# Designing a minibinder against TsaE

The target is the tRNA threonylcarbamoyladenosine biosynthesis protein TsaE from Chlamydiota.

Target sequence: MRVKTYSPEETLGWGRECGKTLPLGSVVALFGDLGAGKTTLIKGIAQGAAGIPLREVLSPTFTYLNIYHGKKTLYHFDLYRLKDPRDFLHLGFDEHFTLEGISLIEWPEKILDLLPPDTLKISLYHLADTERLIEISDHFAI

Starting binder sequence: MSEEERRRRRRRRRRRLLRKLRAKKAKADKKIEKRYKKAKKEGDEKKISKVALAYIAVSARAGAIKRKILAMR

The predicted pose of the binder on its target:
Amino acid sequence: MRVKTYSPEETLGWGRECGKTLPLGSVVALFGDLGAGKTTLIKGIAQGAAGIPLREVLSPTFTYLNIYHGKKTLYHFDLYRLKDPRDFLHLGFDEHFTLEGISLIEWPEKILDLLPPDTLKISLYHLADTERLIEISDHFAI
Amino acid sequence: MSEEERRRRRRRRRRRLLRKLRAKKAKADKKIEKRYKKAKKEGDEKKISKVALAYIAVSARAGAIKRKILAMR
């Protein structure tokens, strides 16, 4: 499914509504290039899901993981600097996929084979100056 | 009742629950797809956004239920 937004404020608002729908245990993989608006979307999701203040949500590019404690616990991954998916396992980060929280993963390409099969996939594309395309899919399997 | 019989009954129960979940998810997906196609044909961006959010909600809930069923002993 594809949704267009025409401003950072619309992307943020859509993220907020998306966050409100996410139950505990959700894993969200966020695809898109630098500047596609992933951090704006994640700020919205964190606010909607757990009431996290927008300014507290920062991509943990150097630390891989930020944990936000709100109405729900959020695990915000940024795997841009991850070179070996085995390091993800050695750090124990996969344990968060089975916890009573919500995982938001930037640069999920680094760990494709480690993602739960029911991971929600959201791709964000730059269309124009302030226009973005949000593409949503899942791979629900028994 | 033996331990083997209890394990076999639990596996059969899990399989039945997973089949029911798959059917319910598939039915919900078909309804969502119809709503999405109609909203796209009408050019109604607010309806498109609402349907996309409904898809996320159904998918995330189905995933959570699946994990609970798989964790049953």
């Amino acid at each position: 499914m594809r949704v267009k937004t025409y401003s950072p404020e619309e992307t943020l608002g859509w993220g907020r509504e998306c966050g409100k729908t996410l139950p505990l245990g959700s894993v969200v993989a966020l695809f898109g290039d630098l500047g596609a608006g992933k951090t704006t979307l994640i700020k919205g999701i964190a606010q909607g899901a757990a009431g996290i203040p927008l300014r507290e949500v920062l991509s943990p590019t150097f630390t891989y993981l930020n944990i936000y404690h709100g109405k729900k616990t959020l695990y915000h991954f940024d795997l841009y600097r991850l070179k070996d998916p085995r390091d993800f396992l050695h750090l124990g980060f996969d344990e968060h996929f089975t916890l009573e929280g919500i995982s938001l993963i930037e640069w999920p390409e680094k760990i494709l084979d480690l993602l739960p099969p029911d991971t929600l996939k959201i791709s964000l594309y730059h269309l124009a100056d302030t226009e973005r395309l949000i593409e949503i899919s899942d791979h629900f399997a028994i | 009742m033996s331990e083997e019989e209890r394990r076999r009954r639990r596996r059969r129960r899990r399989r039945r629950l997973l089949r029911k979940l798959r059917a319910k998810k598939a039915k919900a997906d078909k309804k969502i797809e119809k709503r999405y196609k109609k909203a796209k044909k009408e050019g109604d961006e607010k309806k498109i956004s609402k349907v996309a959010l409904a898809y996320i909600a159904v998918s995330a809930r189905a995933g959570a239920i699946k994990r609970k069923i798989l964790a049953m002993r």

Every structure and outcome described here is a computed prediction, not a laboratory measurement.

Trial 1. Q: Is R22L/I56A affinity-enhancing, affinity-reducing or neutral relative to the starting binder, our first reference? A: Affinity-enhancing, by prediction, so the variant becomes the reference. In binder helix 1, Leu22 keeps the arginine's contact with target Ile142 and adds target Phe140, a natural partner for a nonpolar side chain. In helix 2, Ile56 rests against target Trp14, Cys18 and Ile136, whereas alanine only grazes that area. The leucine may outweigh this lost packing, but neither mutation is tested alone.

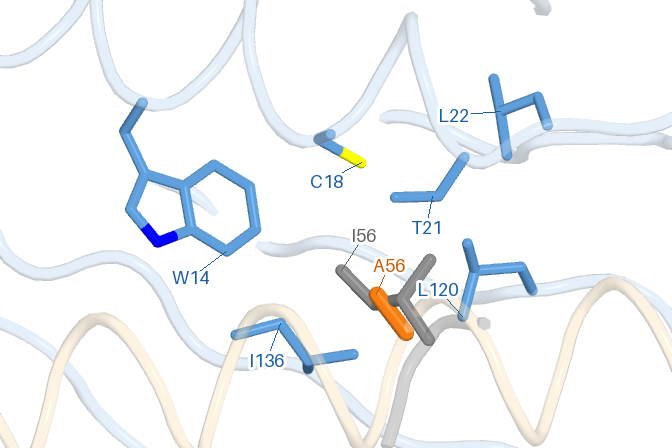
I56A near target Trp14, Cys18, Leu120 and Ile136, with the old side chain gray, the new one orange and target residues blue. The close-ups each come from a single predicted structure, whose polar contacts are dashed; a bond that most other predictions lack is treated as absent in the text.

Trial 2. Q: A60R: keep or toss, binding-wise? A: Toss; predicted binding worsens sharply. Ala60 in binder helix 2 lightly brushes target Leu22, Pro23 and Ser26. Arginine presses against target Leu22, Pro23 and Leu120 and hydrogen-bonds to the Asp118 backbone. Meanwhile, binder Val51 loses target Met1, and binder Arg67 loses its hydrogen bond to the target Gly25 backbone. The long side chain may make room for itself by shifting the helix.

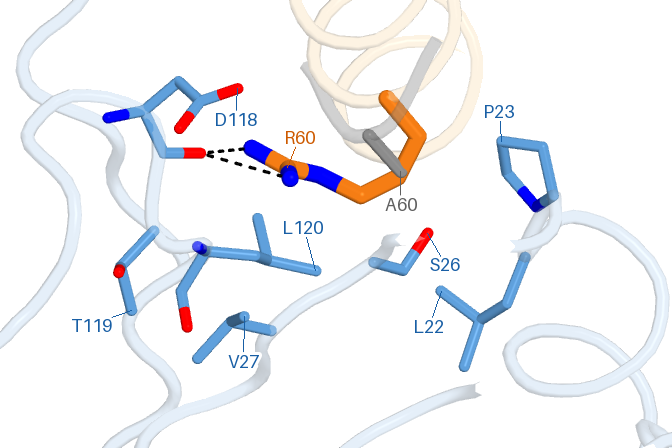
A60R beside target Leu22, Pro23, Asp118 and Leu120.

Trial 3. Q: Does L53Q bring about stronger binding than the reference? A: No; modelled binding is about the same, and leucine stays. Either side chain reaches from binder helix 2 to target Trp14, Glu17 and Cys18, suggesting a site exposed enough to accept a polar amide. A new backbone hydrogen bond from binder Ser49 to target Trp14 and a salt bridge from binder Lys66 to target Asp118 bring no net benefit.

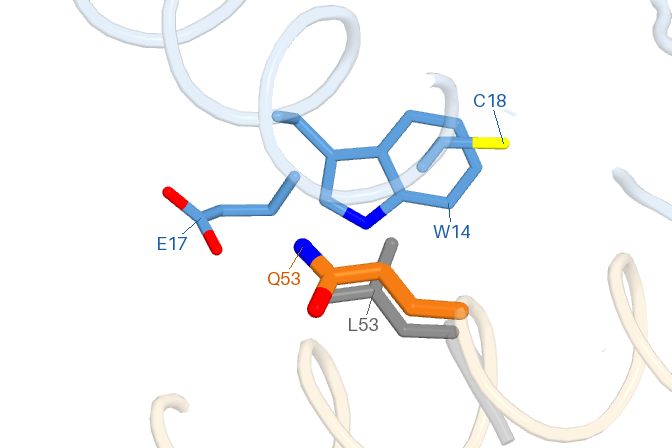
L53Q with target Trp14, Glu17 and Cys18.

Trial 4. Q: Does A52Y enhance affinity, reduce it or leave it alone? A: It greatly reduces predicted affinity and is dropped. Ala52 in binder helix 2 sits just within reach of target Met1, Val3, Trp14 and Ile136. With tyrosine, the binder cannot be placed reliably, so there are no new contacts to interpret. The ring is plausibly too large for the space between those residues.

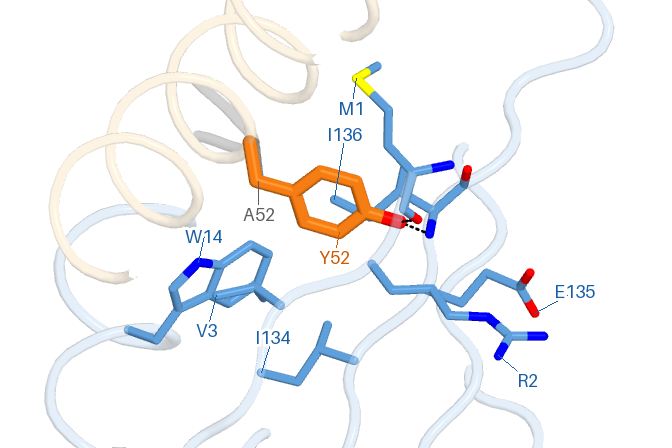
A52Y among target Met1, Val3, Trp14 and Ile136.

Trial 5. Q: K25Y/S49F: keep or toss? A: Toss; computed binding is much weaker. Lys25 in binder helix 1 forms a salt bridge with target Asp138 and lies against Phe140, while tyrosine loses the bridge and scarcely meets the ring. In helix 2, Phe49 packs more fully than serine against target Val3 and Trp14. However, binder Leu18 loses target Ile142, and binder Leu21 and Leu22 lose target Phe140. Helix 1 appears to loosen, though either mutation could contribute.

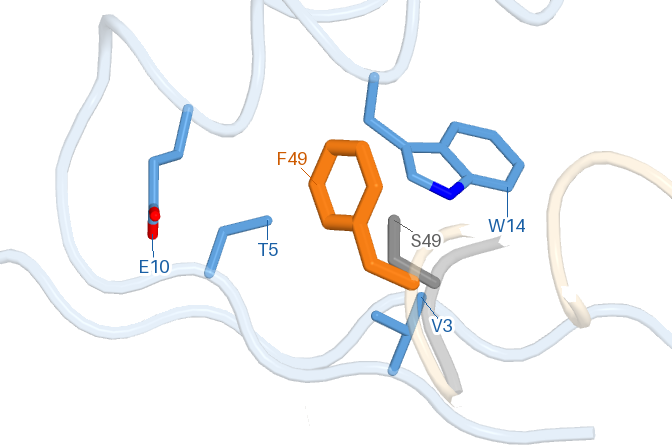
S49F next to target Val3 and Trp14.

Trial 6. Q: Does Y55V bind more strongly than the reference? A: No, binding is predicted to weaken, so tyrosine stays. Tyr55 in binder helix 2 spans target Met1, Ile136 and Ser137 and hydrogen-bonds to Asp138. Valine reaches only Met1. Binder Ile32 also loses target Met1, and binder Tyr36 loses its hydrogen bond to the target Arg2 backbone. The large ring probably both covers the target's strands and helps seat its neighbours.

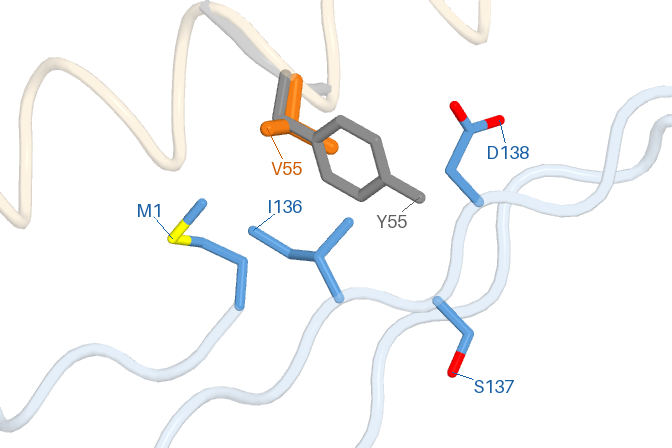
Y55V with target Met1, Ile136, Ser137 and Asp138.

Trial 7. Q: How does K25Y/K66R classify: enhancing, reducing or neutral? A: Strongly affinity-reducing in the model, so the reference stands. Binder Tyr25 has no stable contact to replace the lysine's hold on target Asp138 and Phe140. In helix 2, Arg66 retains the hydrogen bond to the target Ala141 backbone but gives up packing against Asp118 and Phe140. Binder Leu18 and Leu21 lose their contacts as in trial 5, which casts suspicion on the shared K25Y without isolating it.

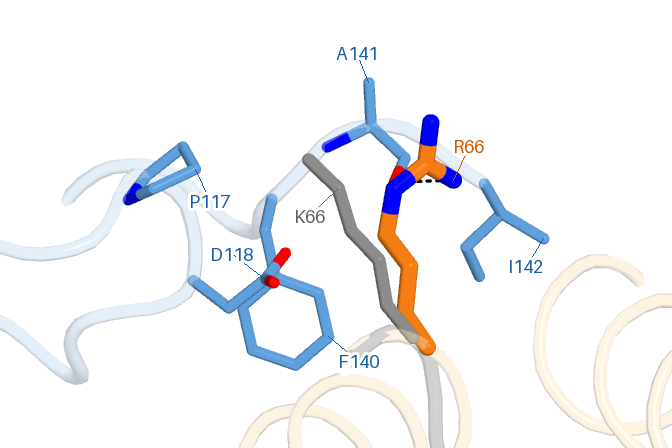
K66R near target Asp118, Phe140 and Ala141.

Trial 8. Q: Y36W: keep or toss, as far as binding goes? A: Either; predicted binding hardly moves, and the reference retains tyrosine. Tyr36 in binder helix 1 leans on target Met1 and hydrogen-bonds to the Arg2 backbone. Tryptophan gives up the bond but packs against both residues, so a broader aromatic surface seems a fair exchange.

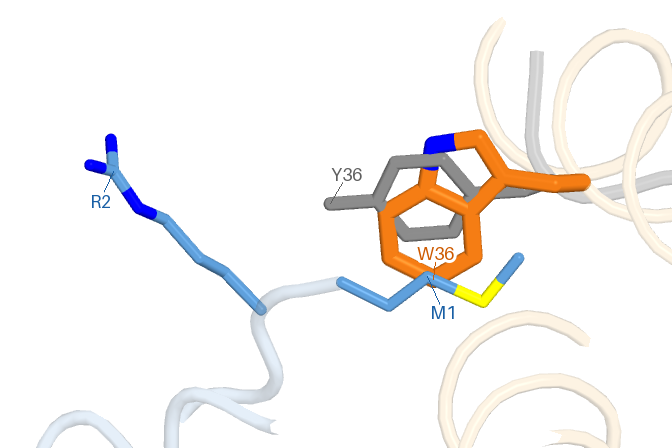
Y36W beside target Met1 and Arg2.

Trial 9. Q: Does A60K strengthen binding over the reference? A: No, expected binding falls steeply, and alanine stays. Where binder Ala60 makes only glancing contact, lysine packs against target Pro23, Ser26 and Leu120 and hydrogen-bonds to the Asp118 backbone. Binder Ile32 and Val51 lose target Met1, and binder Arg67 again loses its bond to target Gly25. The resemblance to A60R suggests that this spot has little room for a long, charged side chain.

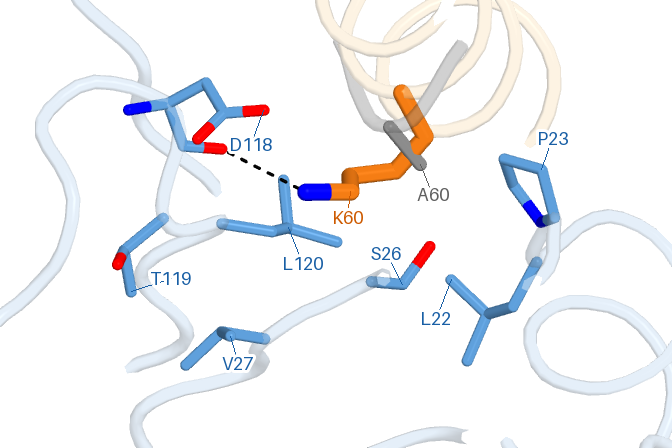
A60K with target Pro23, Ser26, Asp118 and Leu120.

Trial 10. Q: Is A62P enhancing, reducing or neutral for affinity? A: Reducing, by a large predicted margin, and it is discarded. Both alanine and proline at this helix 2 position touch target Phe140, and only binder Val51's contact with target Met1 disappears. The contacts explain little here. Proline lacks the backbone amide hydrogen that a helix relies on, so distortion of the binder is a likelier cause.

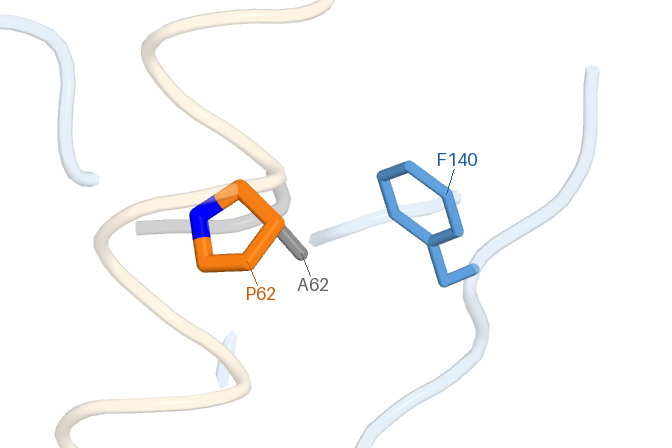
A62P beside target Phe140.

Trial 11. Q: Should E45Q be kept or tossed? A: Either would do; computed binding is essentially unaffected, and glutamate remains. Glu45 in binder helix 2 hydrogen-bonds to target Tyr6 and packs against it, while glutamine only skims target Lys4 and Tyr6. This interaction apparently contributes little, perhaps because water competes for it.

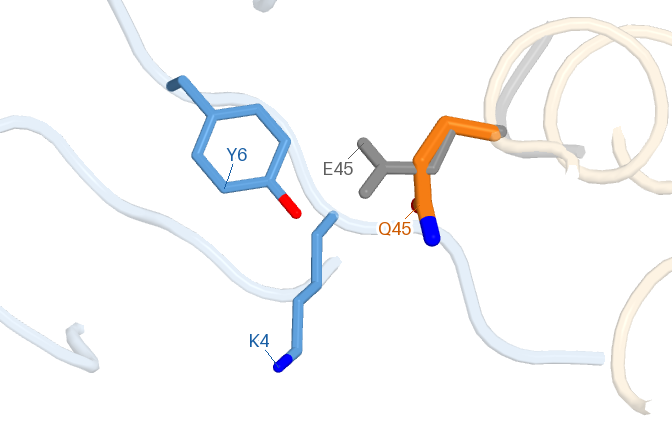
E45Q near target Lys4 and Tyr6.

Trial 12. Q: Does A52T give stronger binding than the reference? A: Yes, stronger binding is predicted, and this variant becomes the reference. Binder Thr52 turns alanine's faint contacts with target Met1, Val3 and Ile136 into close packing and adds a hydrogen bond to target Trp14. The gain comes even though binder Val51 loses target Met1 and binder Tyr55 loses target Ser137. Threonine seems to fill a small pocket that tyrosine overfills, with a hydroxyl suited to the tryptophan's ring NH.

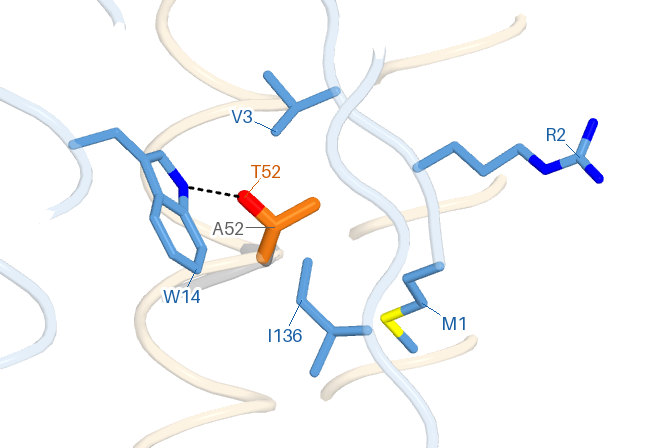
A52T among target Met1, Val3, Trp14 and Ile136.

Trial 13. Q: Does Y36D count as affinity-enhancing, affinity-reducing or neutral? A: Severely affinity-reducing, as modelled, so it is left behind. Binder Tyr36 engages target Met1 and the Arg2 backbone, but the aspartate variant yields no trustworthy arrangement of the complex. Since tryptophan is tolerated, the position probably needs a broad surface over the methionine, which a short, charged side chain cannot supply.

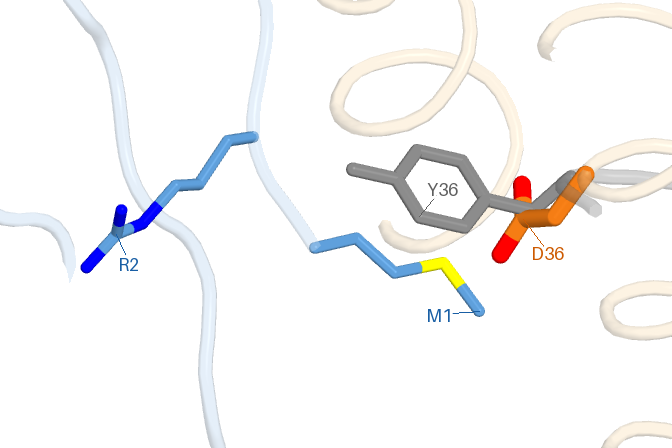
Y36D near target Met1 and Arg2, with the variant superimposed on the reference pose.

Trial 14. Q: K25F/S49V: keep or toss? A: Toss; predicted binding worsens. Binder Phe25 still touches target Phe140 but cannot form the lysine's salt bridge to Asp138. Binder Val49 packs against target Val3, which serine only brushes. Elsewhere, binder Ser59 loses its hydrogen bond and packing with target Asp138, and binder Leu22 loses target Phe140. Depriving Asp138 of polar partners is a plausible cost, although the effects of the two mutations cannot be separated.

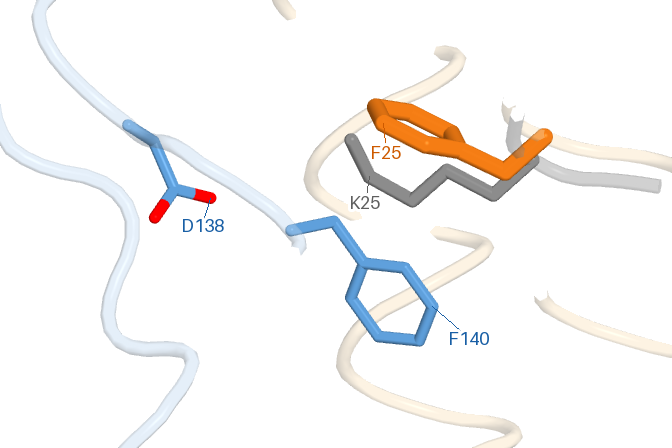
K25F with target Asp138 and Phe140.

Trial 15. Q: Does A57G tighten binding compared with the reference? A: No; computed binding roughly matches it, and alanine is retained. Ala57 in binder helix 2 rests its methyl group on target Thr21, and glycine leaves only a trace of that contact. The methyl group seems to matter little.

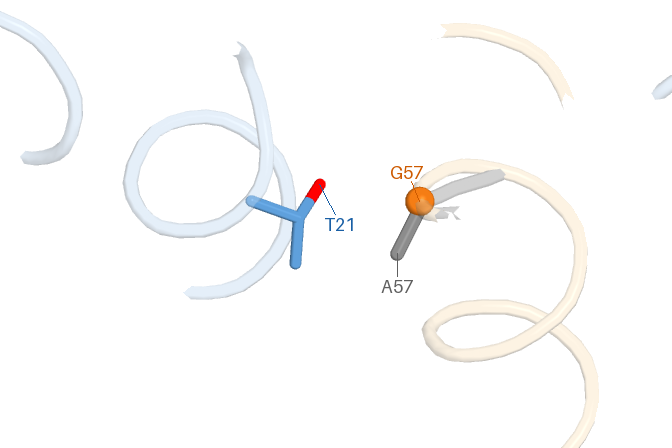
A57G beside target Thr21.

Trial 16. Q: Is S2G enhancing, reducing or neutral toward the target? A: Neutral for predicted affinity, and it is not carried forward. Position 2 lies in a loop at the binder's amino terminus, where neither serine nor glycine makes lasting contact with the target.

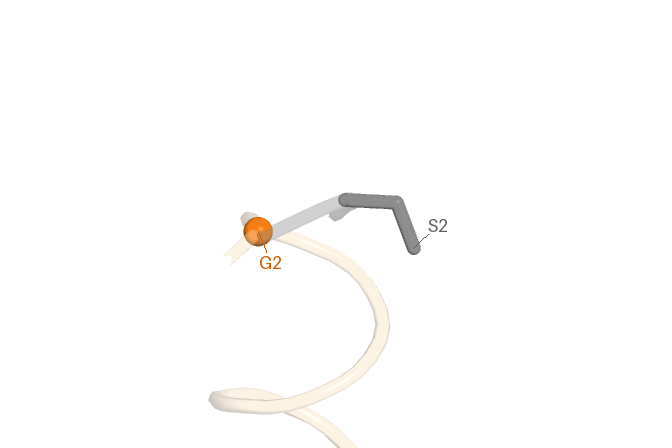
S2G, with the earlier binder superimposed on the new pose and no target residue near enough to draw.

Trial 17. Q: A56E/A62R: keep or toss, binding-wise? A: Toss; modelled binding is far poorer. In the reference, binder Ala56 grazes target Trp14, Cys18, Leu120 and Ile136, and binder Ala62 lies against target Phe140. The variant has no dependable placement on the target. Both mutations bring charge to nonpolar surroundings, where shedding water is costly, so either or both could be responsible.

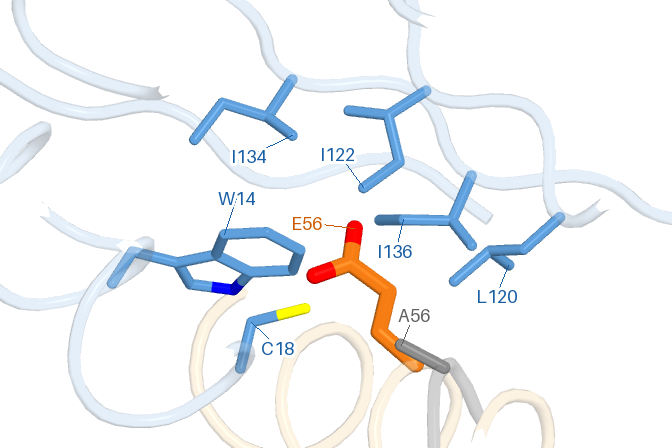
A56E near target Trp14, Cys18, Leu120 and Ile136, with the variant superimposed on the reference pose.

Trial 18. Q: Does A56L/G63K bring about stronger binding than the reference? A: Yes, predicted binding strengthens, and both helix 2 mutations are kept. Binder Leu56 packs against target Cys18, Leu120 and Ile136, which alanine hardly reaches. Binder Gly63 merely approaches target Asp118 and Phe140, whereas lysine packs against these and Leu120, hydrogen-bonds to the backbones of target Thr119 and His139, and forms a salt bridge with Asp138. Binder Glu33 and Tyr55 gain contact with target Met1 and Asp138, respectively. On the other hand, binder Asp29 nears the like-charged Asp138, and binder Arg67 loses its bond to target Gly25. Nonpolar filling and polar pairing may both help, but their shares are unknown.

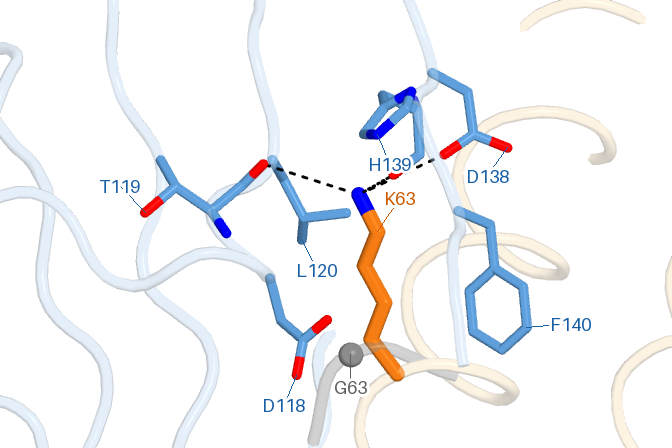
G63K among target Asp118, Thr119, Leu120, Asp138, His139 and Phe140.

The best design overall is that of trial 18, which carries R22L/A52T/I56L/G63K relative to the start. It is predicted to bind far better than the starting binder, and its interface is modelled with confidence.

Final binder sequence: MSEEERRRRRRRRRRRLLRKLLAKKAKADKKIEKRYKKAKKEGDEKKISKVTLAYLAVSARAKAIKRKILAMR

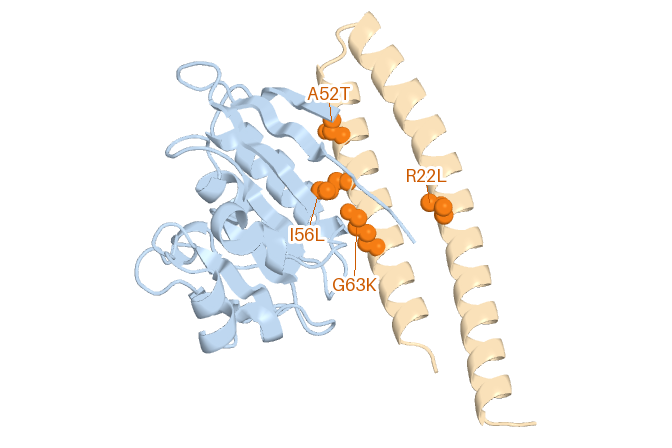
The final complex, with the target pale blue, the binder pale orange and side chains that differ from the start shown as orange spheres.

The predictions favor a binder that covers the target's nonpolar surface with side chains of well-matched size. Around target Met1, Val3, Trp14 and Ile136, that means threonine at binder position 52, tyrosine at 55 and a large aromatic residue at 36, each supported by single mutations. Leucine at binder position 56, facing target Cys18 and Leu120, and at 22, facing target Phe140 and Ile142, is also favored, though only on the evidence of paired mutations. The same caution applies to the lysines at binder positions 25 and 63, which pair with target Asp138 while lying against Phe140.

The predictions also favor keeping alanine at binder positions 60 and 62, while positions 2, 45, 53 and 57 tolerate the substitutions tried. They argue against long basic side chains at 60, proline at 62, a bulky ring at 52, valine at 55 and aspartate at 36. Less directly, they argue against aromatic replacements for binder Lys25 and against introducing charge at 56 and 62 together.